Student: The target is a DNA-binding protein, or perhaps one domain of it. How does a minibinder cover a surface that mixes greasy and charged side chains?

Tutor: It has to bury the greasy ones without stranding charges or backbone groups that water would otherwise satisfy. Every structure and binding effect we discuss is computed, and none is measured.

Student: Here is the target: MEGNLPPIDLLNAPPVMPWRQFADWIRMNDEHDVVWGWIRNGYIPSHKVGKYVMVNVALLVKQLMEKEWDS

And the starting binder, with 92 residues: SLKEELKSLERMLRVAEKDLEEAKKKKERDEKLLILMQMLIRFYLMPGISKEIIELLEKAAKAGDENIDKSIEEIEKEIKKEIKEVEKKINQ

Co-folded model of the target and the binder:
Amino acid sequence: MEGNLPPIDLLNAPPVMPWRQFADWIRMNDEHDVVWGWIRNGYIPSHKVGKYVMVNVALLVKQLMEKEWDS
Amino acid sequence: SLKEELKSLERMLRVAEKDLEEAKKKKERDEKLLILMQMLIRFYLMPGISKEIIELLEKAAKAGDENIDKSIEEIEKEIKKEIKEVEKKINQ
Repeated sequence: MEGNLPPIDLLNAPPVMPWRQFADWIRMNDEHDVVWGWIRNGYIPSHKVGKYVMVNVALLVKQLMEKEWDS
Repeated sequence: SLKEELKSLERMLRVAEKDLEEAKKKKERDEKLLILMQMLIRFYLMPGISKEIIELLEKAAKAGDENIDKSIEEIEKEIKKEIKEVEKKINQ
């Protein structure tokens, strides 16, 4: 039984990364304000490590793969 | 509002156009799949993204299609179709 999305190793990304790196990684280089808005509104799992806000990419991908799309 | 919906769709189109250009530069299938996965993550997070666009993205990622560029073009086409539909409603 095959999954519906590529395996997580195809993401070629650390499972946790600083939020600006995450924004660049999803190709929102010119839209950091938008990505920060997603973080502030709680749409992206994140946490602080010292002064840095880190995005939990592995958890985000897991949540998105498990999400049932609402009609 | 319809104007906000149109603005969101135009952003989605602009970003999808950039993704297609980047995907065309890649030689390896796995590199193209990474771009597609990045698109999927981004569009899941955008407010107002349509179910149809998400389904096209998921189909493309699941199929493992050798022609990922074409899959991205189909997504662009669907976004353009939705823009036309919203513009029509605005003009009513």

Tutor: That binder has no reliably predicted position on the target. It is our first reference, meaning the best design so far, on which each candidate is built and against which it is judged.

Student: What does Leu34His, in the binder's second helix, do?

Tutor: The calculation is indifferent, so the reference stays. Trading a greasy side chain for a polar ring leaves the placement just as uncertain.

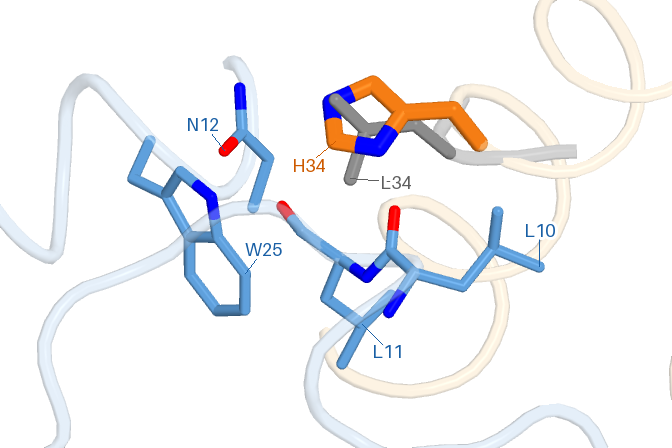
Leu34His with target Leu10, Leu11, Asn12 and Trp25; close-ups show the old side chain in gray, the new in orange and target residues in blue. Dashes in these pictures mark polar contacts in a single prediction; the text follows the consensus of the predictions, so the two can differ.

Student: And Asp19Leu, Leu40Met and Ile54Thr, one in each helix?

Tutor: That candidate underperforms in silico. Neither it nor the reference docks convincingly, so contacts cannot tell us why.

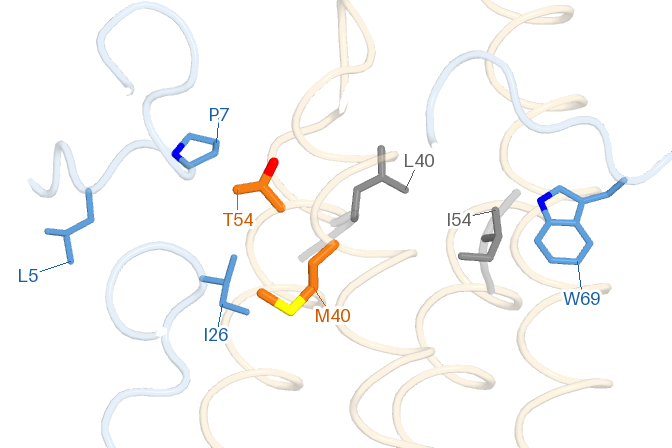
Leu40Met and Ile54Thr with target Leu5, Pro7, Ile26 and Trp69.

Student: What about Gln38Leu and Tyr44Ile in the second helix, with Lys62Thr in the third?

Tutor: The predicted effect is negative. An amide, a phenol and a charge disappear together, with no dependable complex to show which matters.

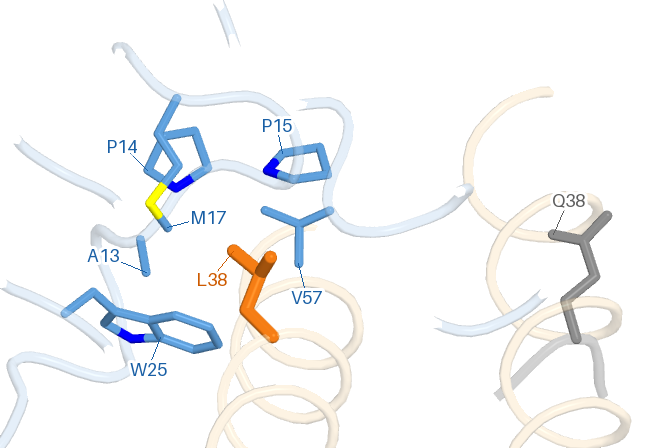
Gln38Leu, with the old binder laid onto the new pose, and target Pro14, Pro15, Met17 and Trp25.

Student: Suppose Gln38Leu comes with Leu34Ile and Arg42Gln, all along the second helix.

Tutor: The calculation disfavors that too, and the placement remains unresolved. Both Gln38Leu candidates fall behind, but neither isolates it.

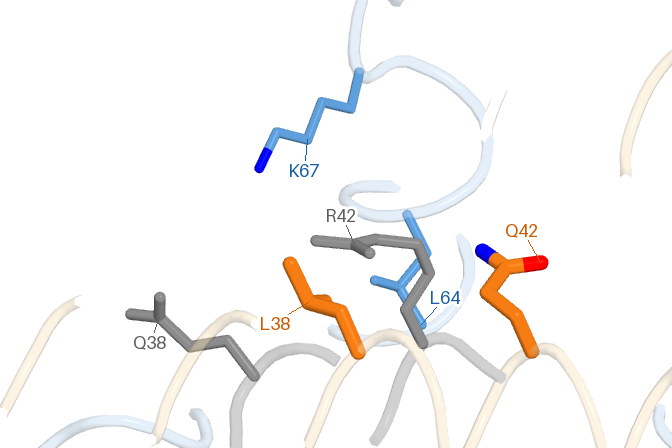
Arg42Gln and Gln38Leu, with the old binder laid onto the new pose, and target Leu64 and Lys67.

Student: How about Met37Lys, in the same helix?

Tutor: It outperforms in silico and becomes the reference. A credible complex now appears, with Lys37 against target Pro6 and Leu11. Lysine's hydrocarbon stem can cover greasy residues while its charged tip stays in water. That might favor one orientation, though we have no trustworthy methionine contacts to compare.

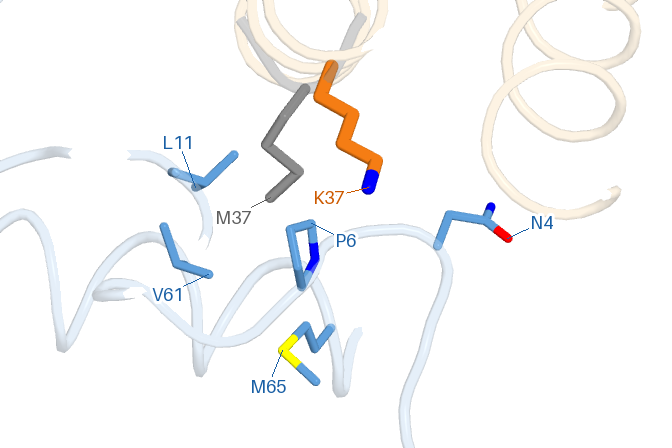
Met37Lys with target Asn4, Pro6, Leu11, Val61 and Met65.

Student: With Lys37 in place, what do Asp19Ser and Gln38Glu do?

Tutor: They are computed to be strongly unfavorable, and the docking becomes unreliable. In the reference, binder Asp19 forms a salt bridge with target Arg27, while Gln38 lies against that arginine and hydrogen-bonds to the backbone of target Trp25. Serine lacks the charge, and glutamate cannot donate a hydrogen bond as an amide does. Either could contribute.

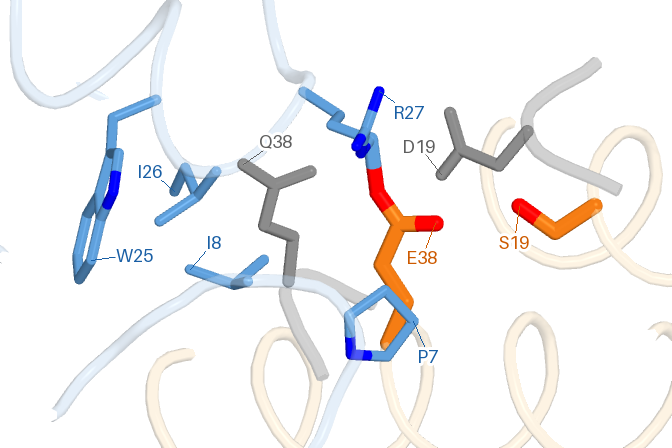
Gln38Glu and Asp19Ser with target Trp25, Ile26 and Arg27.

Student: And Lys18Arg, in the first helix?

Tutor: The predicted effect is neutral, so it is not kept. The lysine has no lasting partner, whereas arginine reaches the backbone of target Arg27 and pairs with target Asp30. Perhaps these exposed bonds only repay the cost of displacing water.

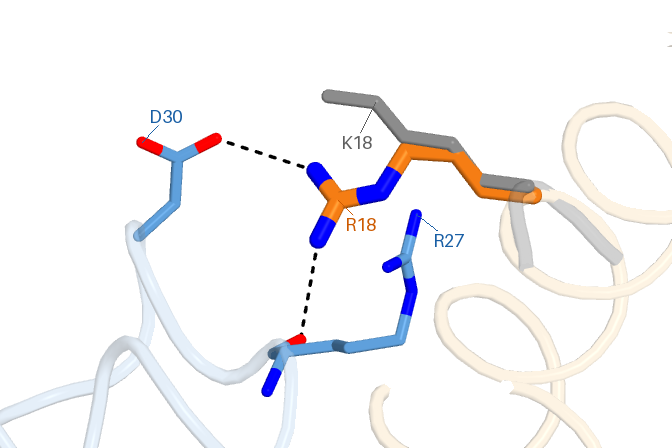
Lys18Arg with target Arg27 and Asp30.

Student: What about its neighbor, with Asp19Ile?

Tutor: This is disfavored by the calculation. Isoleucine still touches target Arg27, but the salt bridge is gone and the binder shifts. Binder Gln38 gains a hydrogen bond to that arginine, while Leu40 and Ile41 leave target Leu5. A polar residue may simply suit this charged neighborhood better.

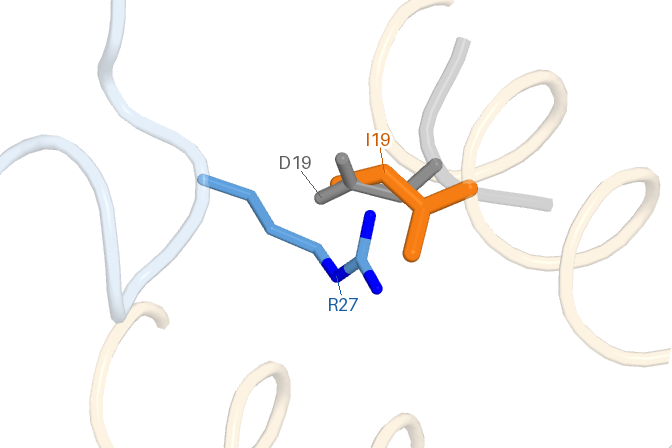
Asp19Ile with target Arg27.

Student: What happens with Arg11Leu in the first helix and Lys51Leu in the third?

Tutor: Together they underperform in silico. The leucines still touch the old partners, target Glu31 and Ser71 respectively, but the Glu31 salt bridge is lost. Binder Tyr44 also loses its hydrogen bond to target Asn4. We cannot divide the blame between the mutations.

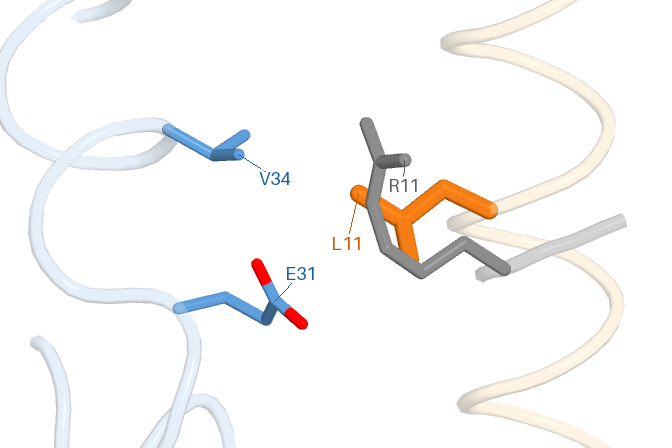
Arg11Leu with target Glu31 and Val34.

Student: And Ile41Gln, in the second helix?

Tutor: The predicted effect is strongly negative. Binder Ile41 nestles among target Leu5, Trp25 and Leu64, and with glutamine no reliable complex remains. The likely reason is that an amide buried there gives up water without finding good hydrogen-bond partners.

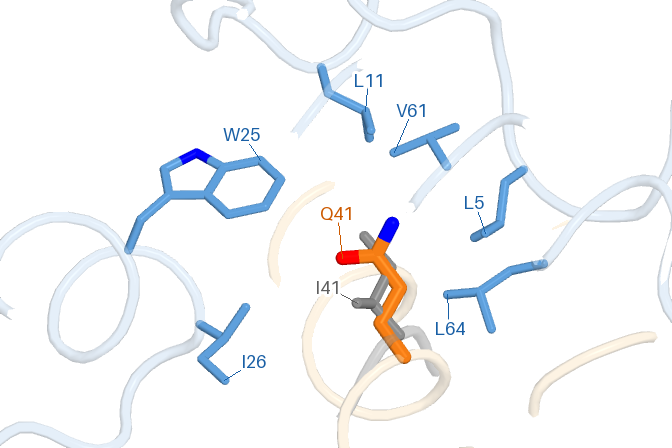
Ile41Gln, laid onto the earlier design's pose, with target Leu5, Trp25, Ile26 and Leu64.

Student: One turn along, what does Leu45Met do?

Tutor: It is computed to be unfavorable. Leucine touches target Trp38 and Ile44, while methionine keeps only Trp38, and binder positions 37, 40 and 41 also lose packing. Both residues are greasy, so leucine's branched shape probably matters.

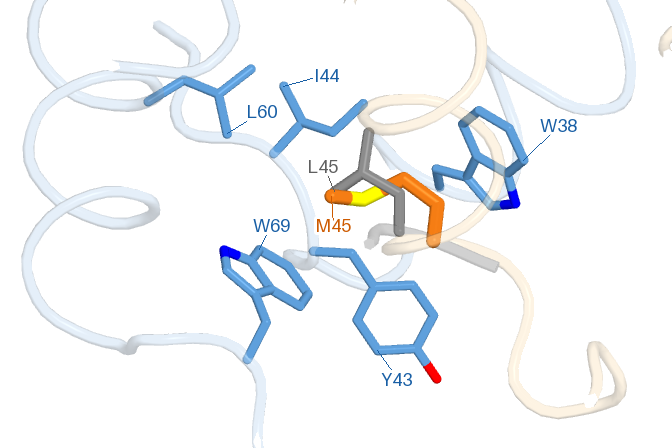
Leu45Met with target Trp38, Tyr43 and Ile44.

Student: How do Ile35Asp and Gln38Met fare in that helix?

Tutor: The calculation heavily disfavors them, and the binder loses its defined position. Both original residues rest on target Arg27. Aspartate offers a complementary charge but little surface for the arginine's stem, and methionine cannot reproduce glutamine's bond to the target Trp25 backbone. Either loss might be responsible.

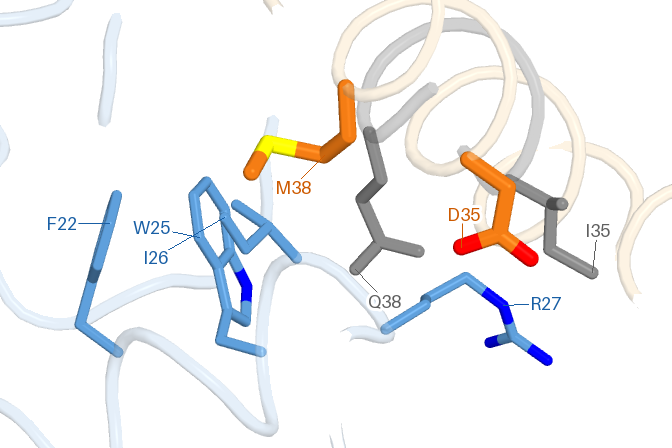
Gln38Met and Ile35Asp, laid onto the earlier design's pose, with target Trp25, Ile26 and Arg27.

Student: What about Glu22Lys, Ile35Met and Ala61Gly, spread over the three helices?

Tutor: They underperform in silico, leaving the docking uncertain. In the reference, binder Glu22 grazes target Arg27, Ile35 lies against it, and Ala61 brushes target Asn4. Lysine might repel the arginine, methionine might fit it less well, or glycine might loosen its helix.

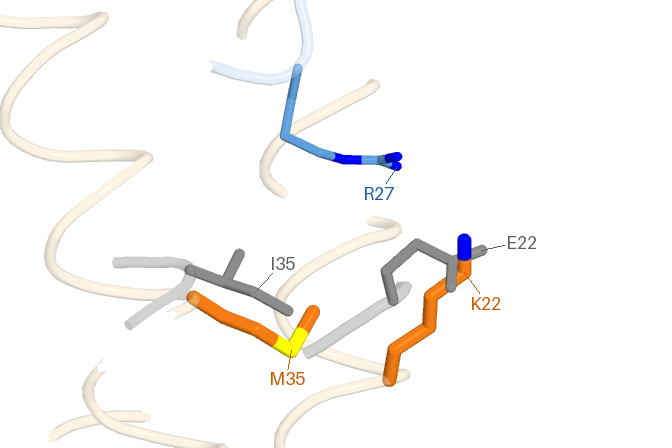
Glu22Lys and Ile35Met with target Arg27.

Student: And Lys18Glu, Lys37Arg and Tyr44Phe?

Tutor: Their combined predicted effect is negative. Binder position 18 still has no steady partner, and Arg37 keeps lysine's contacts. Phe44 retains target Leu64 and Trp69 and adds Lys67, but loses Leu5 and tyrosine's hydrogen bond to Asn4. The whole binder shifts, so the missing hydroxyl is only one possible cause.

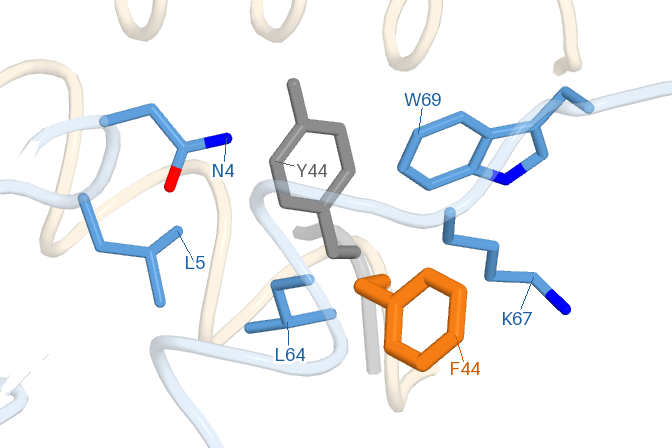
Tyr44Phe with target Asn4, Leu5, Leu64, Lys67 and Trp69.

Student: What do Asp19Asn in the first helix and Arg42Val in the second do?

Tutor: The calculation favors the pair, which joins Lys37 in the new reference. Asn19 stays against target Arg27 without a salt bridge, so that bridge is dispensable here. Binder Arg42 touches target Met28 and Trp38 and bonds to the Ile26 backbone; valine instead sits against Ile26 and Met28. Binder Gln38 also gains contact with Ile26, although several contacts with target Asn4 and Leu5 disappear. A compact greasy residue may seat the helix better, but neither mutation is tested alone.

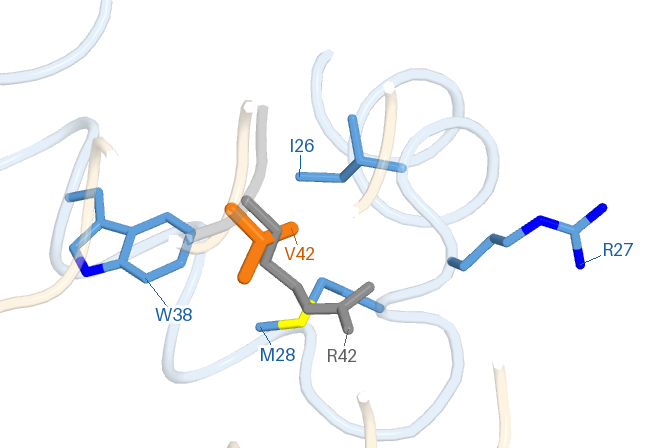
Arg42Val with target Ile26, Arg27, Met28 and Trp38.

Student: From there, what about Val42Leu with Met46Val, in the following loop?

Tutor: That candidate underperforms by a wide margin in silico. Leu42 keeps target Met28 but trades Ile26 for Trp38, which Val46 touches more fully than methionine does. Binder Gln38 loses target Ile26, and Ile41 loses target Leu64. The longer leucine may lever the helix away, though the loop mutation could also contribute.

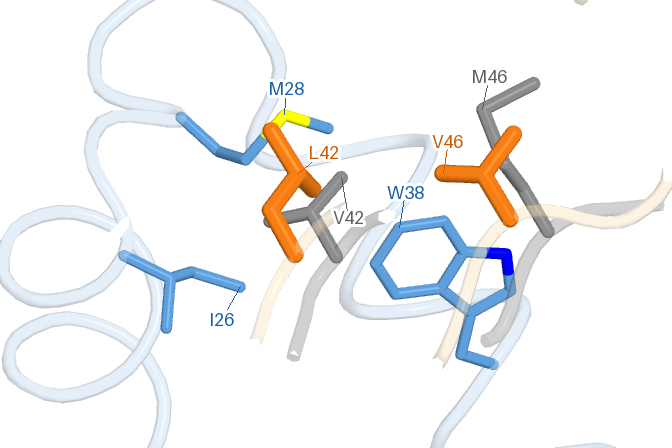
Val42Leu and Met46Val with target Ile26, Met28 and Trp38.

Student: And Arg11Leu, Lys18Arg and Tyr44Leu together?

Tutor: The predicted effect is positive, and all three enter the reference. Leu11 gives up the salt bridge to target Glu31 but lies against Glu31 and Val34. As the binder shifts, its Arg14 and Arg18 pair with Glu31, and Arg18 bonds to the target Arg27 backbone, where the lysine merely grazes Asp30. Leu44 touches target Leu5, Leu64 and Trp69, against only Leu64 for the tyrosine it replaces.

Arg11Leu belongs to an earlier disfavored pair, and Lys18Arg alone is neutral on an earlier reference. The mutations may cooperate here, with other arginines taking over the charge pairing, or Leu44 may supply most of the gain.

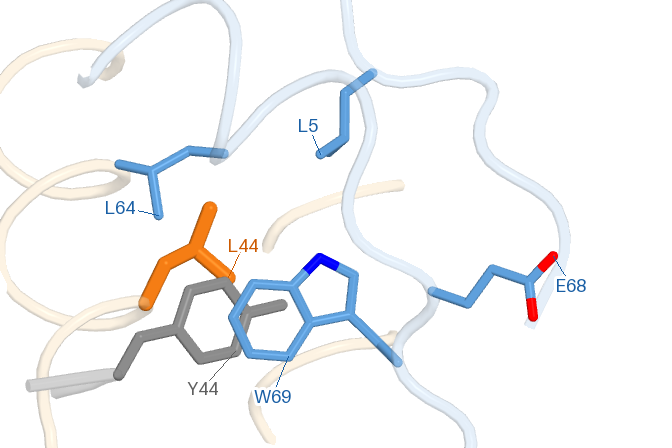
Tyr44Leu with target Leu5, Leu64, Glu68 and Trp69.

Student: What does Leu40Ile do in the second helix?

Tutor: It is computed to make little difference, so leucine stays. The side chain swaps target Ile8 for Leu5, while binder Glu58 loses Leu5. It looks like an even exchange of packing.

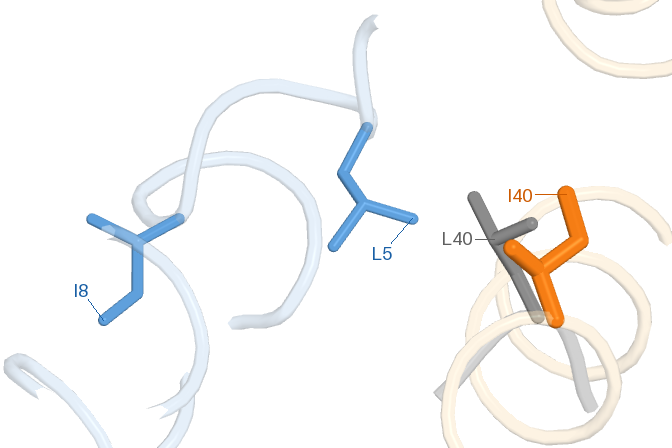
Leu40Ile with target Leu5 and Ile8.

Student: How about Arg18Lys, Val42Arg and Ile54Val?

Tutor: They are strongly disfavored by the calculation, and no dependable complex survives. They alter the residues that meet target Arg27 and Glu31, Ile26 and Met28, and Trp69, respectively. Earlier references dock with both Lys18 and Arg42, so the cost probably depends on the shifted arrangement or on the shorter Val54.

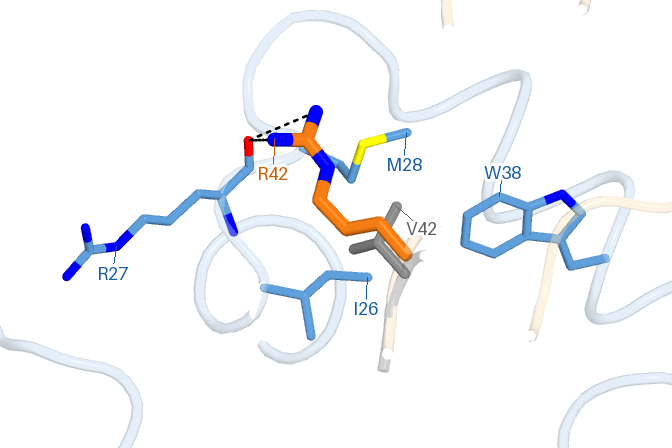
Val42Arg with target Ile26, Arg27, Met28 and Trp38.

Student: Which design is best overall?

Tutor: The one carrying Arg11Leu, Lys18Arg, Asp19Asn, Met37Lys, Arg42Val and Tyr44Leu. It far outperforms the start in silico and has a confidently modelled interface.

Its sequence is: SLKEELKSLELMLRVAERNLEEAKKKKERDEKLLILKQMLIVFLLMPGISKEIIELLEKAAKAGDENIDKSIEEIEKEIKKEIKEVEKKINQ

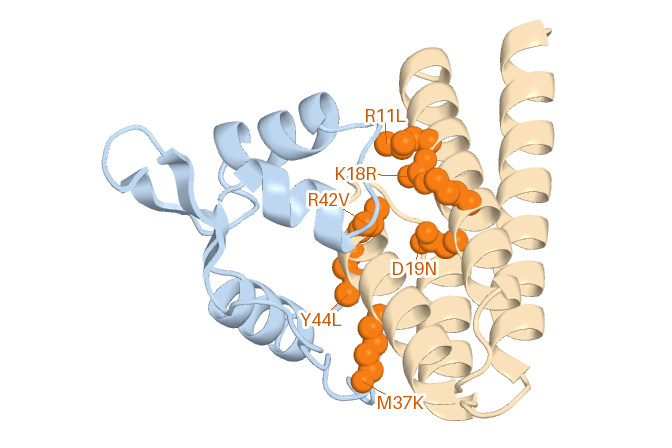
The whole final complex, with the target in pale blue, the binder in pale orange and side chains that differ from the start as orange spheres.

Student: So what does this target want from a binder?

Tutor: The predictions favor a well-fitted greasy face on the second helix. Binder Ile41 covers target Ile8, Trp25 and Leu64, and Leu45 covers target Trp38, Tyr43 and Ile44. Compact Val42 meets target Ile26 and Met28, while Leu44 meets target Leu5, Leu64 and Trp69. Position 40 accepts leucine or isoleucine. Those at 41 and 45 have the most direct support, since their mutations are tested alone.

Around that face, the predictions favor lysine at 37, its stem ending up on target Ile8, and glutamine at 38, bonding to the target Trp25 backbone and Arg27. Binder Ile35 rests against that arginine, and the arginines at 14 and 18 pair with target Glu31.

They advise against a polar amide at 41, methionine at 45 and isoleucine at 19. Replacing Gln38 or enlarging Val42 also looks risky, although that evidence comes only from combined mutations.